Mutating a nanobody against a DUF4160 domain-containing protein

The surface this nanobody covered on its target, a DUF4160 domain-containing protein, was one face of a helix together with a neighbouring strand and its loops. Valines and aromatic rings lay along the helix, with glutamates toward one end. All structures and binding changes described here were computed, not measured in the lab.

The target sequence was: MPKIFEYLGIVIFFYSNEHEPIHVHAKKGEFQSKAEFGIRNGEITEIKIKNISGASPLKGKELKNFEIFLEKYAEKIVEKWVNYFVYHKDVEFEKITKKLK

The starting nanobody was: QVQLVESGGGSVQAGGSLRLSCAASGKIPSILAMGWFRQAPGKEREGVAALFRRTGSTYYADSVKGRFTVSLDNAKNTVYLQMNSLKPEDTALYYCAALAFAEDDDEGVQPYVYWGQGTQVTVSA

Predicted complex (target, then binder):
Amino acid sequence: MPKIFEYLGIVIFFYSNEHEPIHVHAKKGEFQSKAEFGIRNGEITEIKIKNISGASPLKGKELKNFEIFLEKYAEKIVEKWVNYFVYHKDVEFEKITKKLK
Amino acid sequence: QVQLVESGGGSVQAGGSLRLSCAASGKIPSILAMGWFRQAPGKEREGVAALFRRTGSTYYADSVKGRFTVSLDNAKNTVYLQMNSLKPEDTALYYCAALAFAEDDDEGVQPYVYWGQGTQVTVSA
């Protein structure tokens, strides 16, 4: 599964997702959560963060950092998803070192 | 329900140029990205170029980068592929594609790719 971003030690990556919305996994240490993207009329209309069965979810500061990252990078995540799953292009891993607000 | 009408294919000598056009109609707002695929005889269909409607971001296959340019005219809902410095290996059936998400059933679960009929590009040495 390709890693697509890292933000403040949180690694974001694609997972296989037959019959699921566009989503990414986020991992830091042993903690892991996923984010699902709702798309209507070609626009990202919502992002839902969900637990992964059998994994401890991101919480506290790490969850907040993940939420801020998603708000800023949602469009790029979806574009990388399309490039990877539809166009079969290898996607670039990007480390984000600037703290987002 | 998106319909795509392609034009601009043809024959050209190596080093030449062609411009493909693809007009979209129907449920235009549902389109996330538009672009081009191609298929040469005996080969798998491959992505050539894509353009994301909201951001203007583009993608190009490595084999065409620097030679092909994808662009969109939002007023006409038409995507173009400008193909310069054409090579014999660019010979293929070129398909316009529109990527959209279903709004009803499992909402946004799977993208749909709507295809044009294909337009032949033949590049002779």

Numbering is sequential along each chain and follows no antibody scheme. Each design was made from the current lead, at first the starting nanobody.

When L32F/F101R was introduced, predicted binding declined sharply. In CDR3, F101 had packed on target I22 and I39, while L32 in CDR1 only grazed target G42, V78 and V82. No reliable pose emerged. Putting a charge against two isoleucines was a plausible cause, but the mutations were not tested separately.

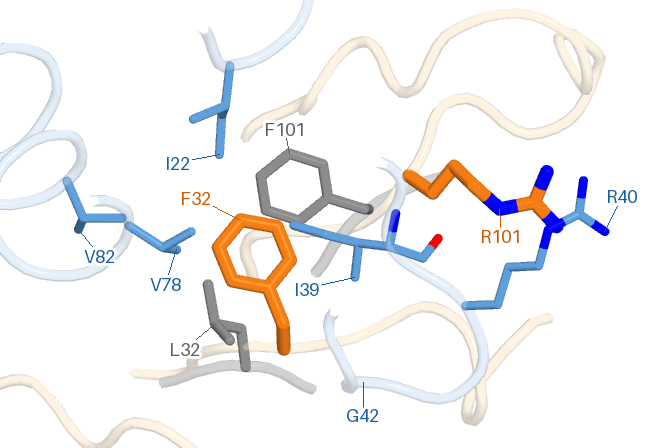
L32F/F101R near target I22, I39, V78 and V82, with old side chains in gray, new ones in orange and target residues in blue. Only one of the repeated predictions is pictured each time, with dashes for its possible hydrogen bonds; a bond that most other predictions lack is treated as absent in the text.

Per the model, F52H probably impaired recognition of the target severely. F52 in CDR2 had rested on target E79 and V82, and the mutant could not be placed with confidence. Histidine is smaller and more polar, so it presumably covered the valine less well.

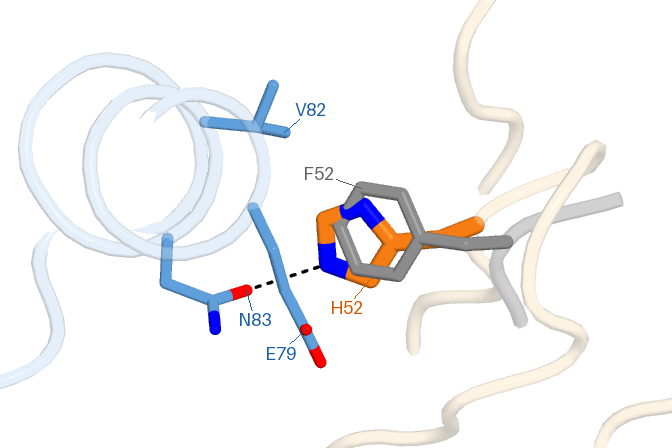
F52H beside target E79, V82 and N83.

For the S57V/Y59E variant, predicted affinity stayed about level, and the current lead was kept. In CDR2, V57 traded serine's hydrogen bond to target E79 for packing. E59 still met target N83 but lost the tyrosine's contacts with Y87 and K89, while binder Y60 gained a backbone hydrogen bond to that lysine. The gains and losses may have cancelled.

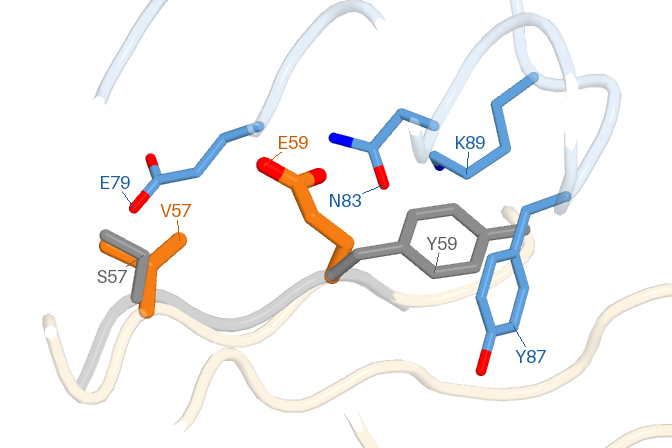
S57V/Y59E with target E79, N83, Y87 and K89.

The predicted effect of G35A was much weaker binding. G35 in CDR1 had just reached target Y87, whose ring lay against binder F37 and A50. The mutant had no convincing pose, perhaps because even a methyl group crowded the space that ring needed.

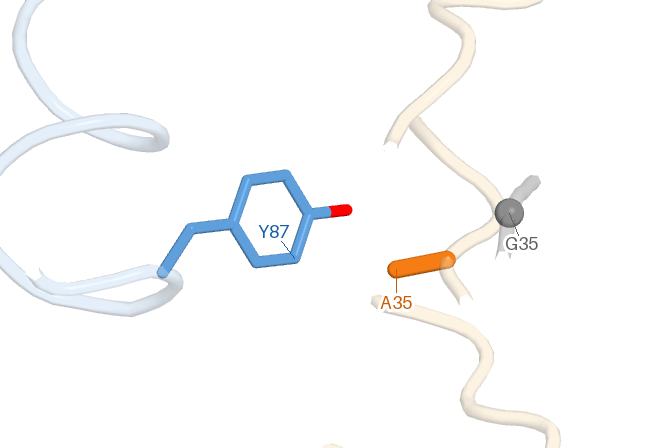
G35A next to target Y87.

When I31M/T55V/Y59D/E103D went into the current lead, modelled binding declined steeply, leaving no dependable complex. Valine could not keep T55's hydrogen bond to target E79, and aspartate lacked the ring Y59 had laid against target N83, Y87 and K89. I31 had only brushed target G42, and E103 had made a backbone hydrogen bond to target R40. Any of these changes could have contributed.

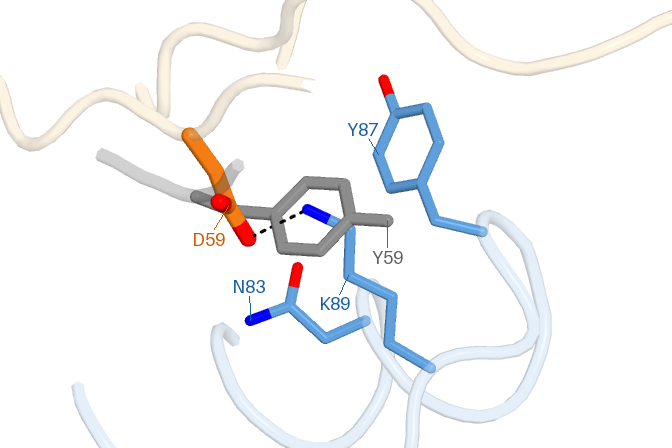
Y59D beside target N83, Y87 and K89.

According to the model, P29Q/F52R probably did serious harm to recognition. P29 had packed on target N41 and shared a backbone hydrogen bond with G42. Arginine at binder position 52 might have paired with target E79, yet no credible pose was found. As with F52H, losing the hydrophobic cover over target V82 was a reasonable suspect.

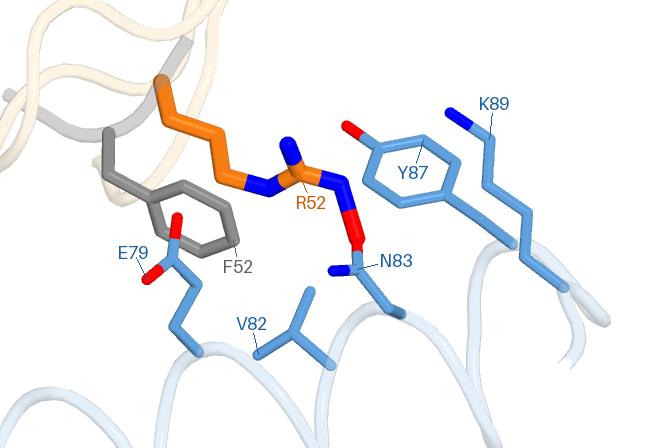
F52R with target E79, V82, N83 and Y87.

For the L99R variant, computed affinity fell far below that of the current lead. L99 in CDR3 had sat against target V82, and the mutant's placement was uncertain. A long, charged side chain probably fitted poorly on this nonpolar part of the helix.

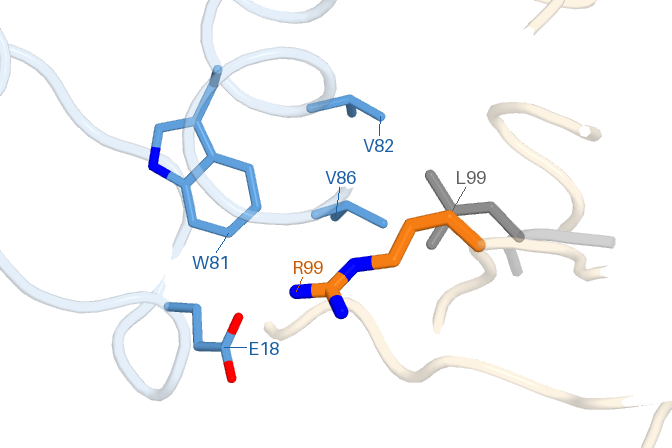
L99R near target W81, V82 and V86.

The expected effect of S30T/E103A/E107G/P111V was far weaker binding, with no trustworthy pose. P111 had packed on target W81, and E103 had its backbone bond to target R40. S30 had scarcely reached target N41 and G42, and E107 had no steady partner. Removing the proline may have both loosened CDR3 and uncovered the tryptophan, though this design could not single it out.

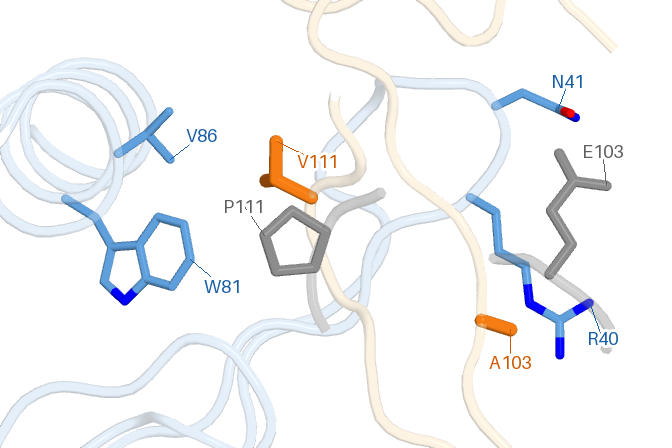
P111V and E103A with target R40, N41, W81 and V86.

When V109G/Q110Y was introduced, predicted binding improved, and this became the current lead. Q110 had only skimmed the target from N17 to E20, whereas Y110 packed on target H19 and E20. Position 109 stayed in light contact with target P21 and I22. The ring probably offered this loop a broader surface, and glycine may have helped CDR3 settle against it.

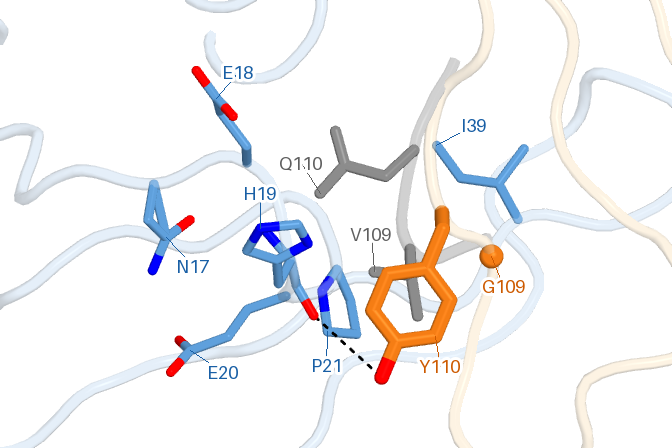
V109G/Q110Y against target H19, E20, P21 and I39.

Per the model, F52L/S57T probably impaired recognition badly. F52 had packed on target E79 and V82, and S57 had hydrogen-bonded to that glutamate; the mutant gave no reliable pose. Since threonine keeps a hydroxyl, I suspected that leucine, though hydrophobic, could not replace the flat phenyl ring.

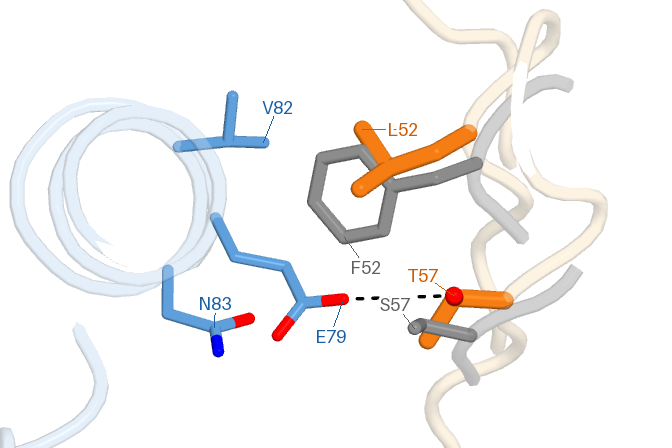
F52L/S57T beside target E79, V82 and N83.

For the P29S/L32F/Y59H/E107G variant, predicted affinity rose, and all four mutations were carried forward. F32 packed on target G42, V78 and V82, which leucine had hardly reached. S29 gave up packing on target N41 but kept the backbone bond to G42. H59 met target N83 as well as Y87 and K89, and G107 formed a backbone hydrogen bond with target I39.

Elsewhere, binder F52, T55 and E103 gained contacts with target N83, E75 and N41 respectively, while R54 lost its packing on target E43 and Y110 on target H19. No one mutation could take the credit, but the tolerance of F32 here pointed to F101R as the likelier problem in the first design.

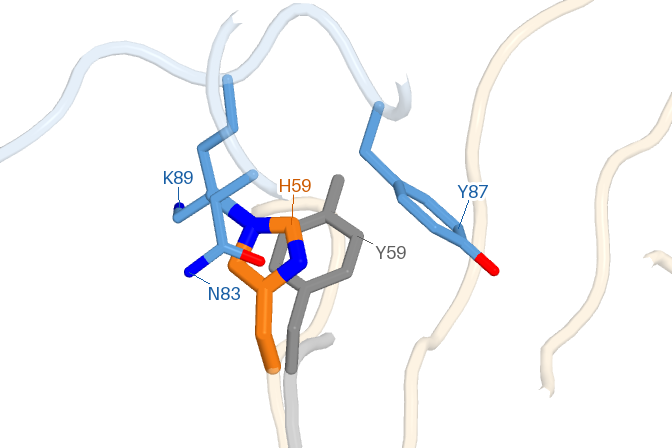
Y59H with target N83, Y87 and K89.

The likely effect of L99Y, as modelled, was much weaker binding. Leucine's contact with target V82 gave way to a complex too uncertain to interpret. Taken with L99R, this suggested a site with little room for large side chains with polar tips.

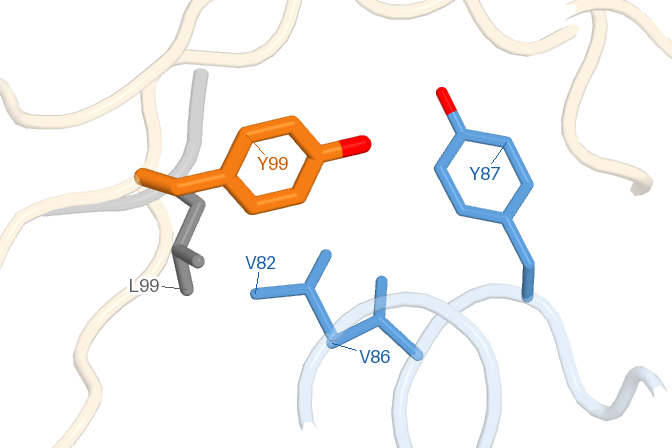
L99Y near target V82, V86 and Y87.

When S30I/T55S/H59Y/Y110H was put into the current lead, computed binding declined. S55 kept the hydrogen bond to target E79 but lost threonine's packing on E75. Y59 no longer met target N83, and H110 held target E20 but not P21. I30 remained peripheral. These losses apparently outweighed a new salt bridge from binder R54 to target E43.

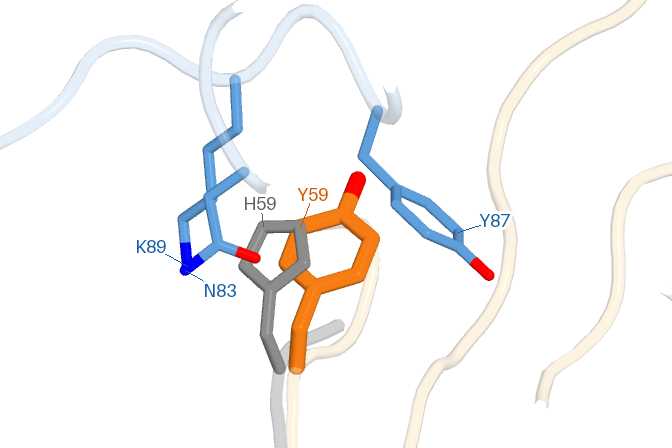
H59Y beside target N83, Y87 and K89.

In the model, R54S probably impaired recognition. R54 had formed a salt bridge with target E75, which serine could barely reach. Binder H59 also lost its packing on target K89, and G109 its backbone bond with target I22. A long, positive side chain seemed to suit this acidic edge.

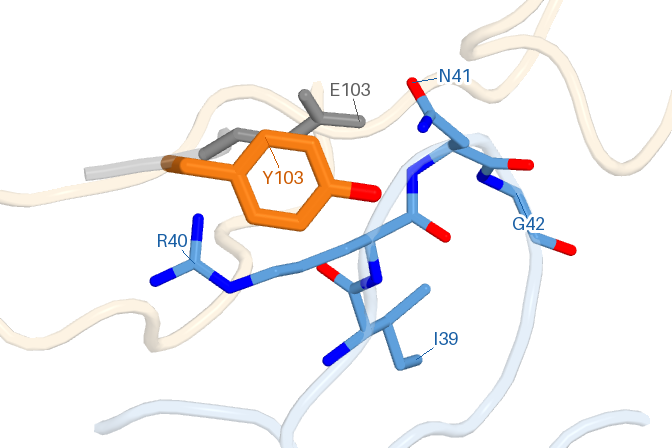
E103Y, laid onto the earlier design's pose, near target I39, R40, N41 and G42.

That description of R54S belongs after the design that preceded it, F52L/E103Y, for which predicted affinity fell steeply and no dependable pose emerged. F52 had covered target E79, V82 and N83, while E103 had packed on target R40 and hydrogen-bonded to the N41 backbone. Either loss could have mattered, and neither this design nor R54S was kept.

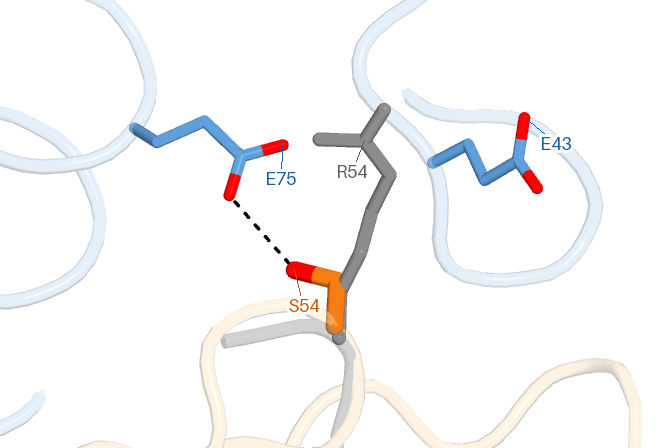
R54S with target E43 and E75.

The predicted effect of L99V was stronger binding, and it became the current lead. V99 kept the contact with target V82 and added V86. Binder F32 gained packing on target E79 while leaving G42, and R54 formed a salt bridge with target E43. A compact, branched hydrophobe probably let the helix seat more snugly, consistent with the poor showing of arginine and tyrosine.

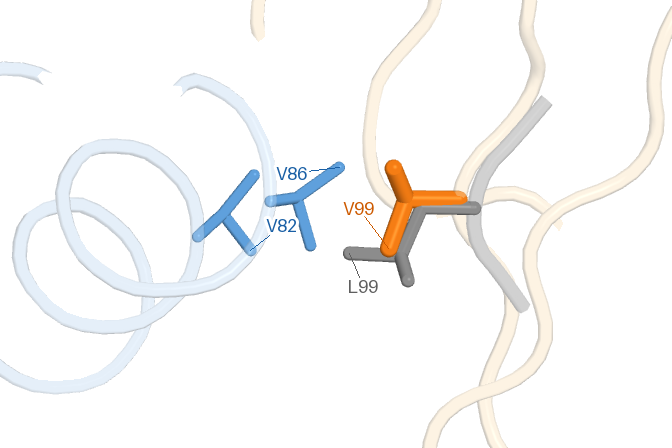
L99V against target V82 and V86.

When S30K/T55S was introduced, predicted binding held steady, and the current lead was kept. K30 only brushed target N41 and G42, as serine had. S55 retained the hydrogen bond to target E79, but both it and binder F32 lost packing on target E75, and S29 lost its backbone bond to target G42. Those contacts appeared dispensable here.

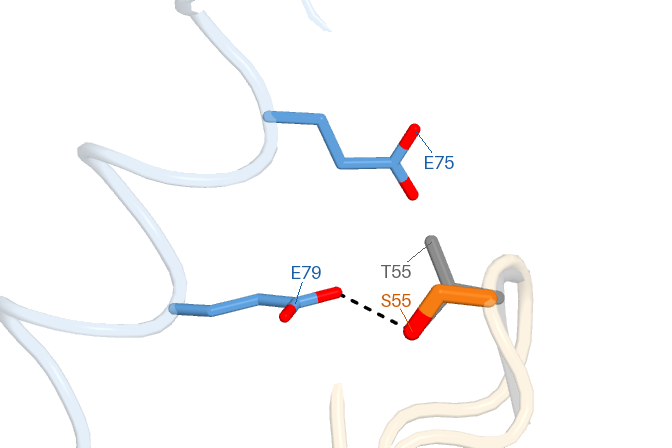
T55S beside target E75 and E79.

Per the model, G108N probably left recognition intact, and it was not adopted. G108 had lightly touched target P21, F37 and G38, whereas N108 packed on target P21 and E36 and hydrogen-bonded to E36 and K48. The contacts did not explain the lack of gain.

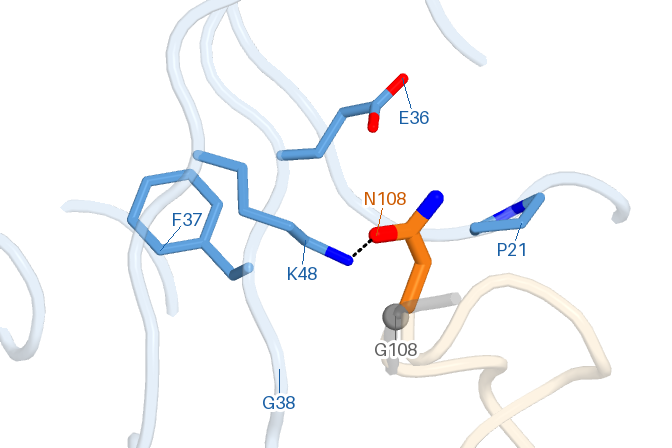
G108N with target P21, E36 and K48.

The best design carried P29S/L32F/Y59H/L99V/E107G/V109G/Q110Y. It was predicted to bind far better than the start, with a confidently modelled interface.

Its sequence was: QVQLVESGGGSVQAGGSLRLSCAASGKISSIFAMGWFRQAPGKEREGVAALFRRTGSTHYADSVKGRFTVSLDNAKNTVYLQMNSLKPEDTALYYCAAVAFAEDDDGGGYPYVYWGQGTQVTVSA

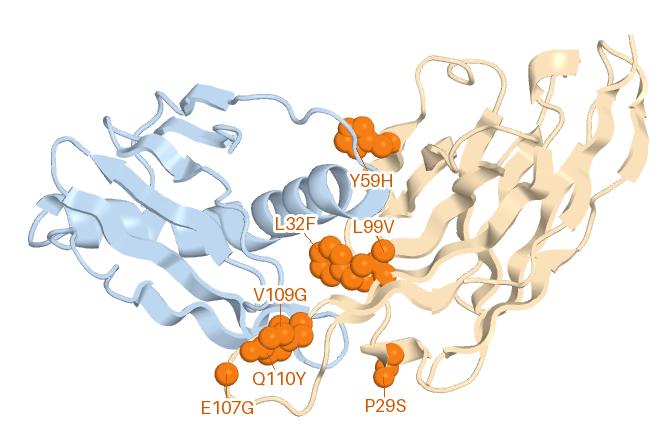
The final complex, with the target in pale blue, the binder in pale orange and side chains that differ from the start as orange spheres.

The predictions favored a binder that covered the target helix around V78, V82 and V86 with fitted hydrophobes: phenylalanines at 32 and 52 and a compact valine at 99, with glycine at 35 apparently leaving room for target Y87. In CDR3 they favored F101 on target I22 and I39, P111 on target W81, and Y110 on target E20 and P21, with glycines at 107 and 109, although these were only tested in combinations. At the acidic rim they favored arginine at 54 and a hydroxyl at 55, while positions 30, 57, 59 and 108 tolerated some change. They argued against replacing F52, enlarging G35, or putting charge or excess bulk into the hydrophobic centre.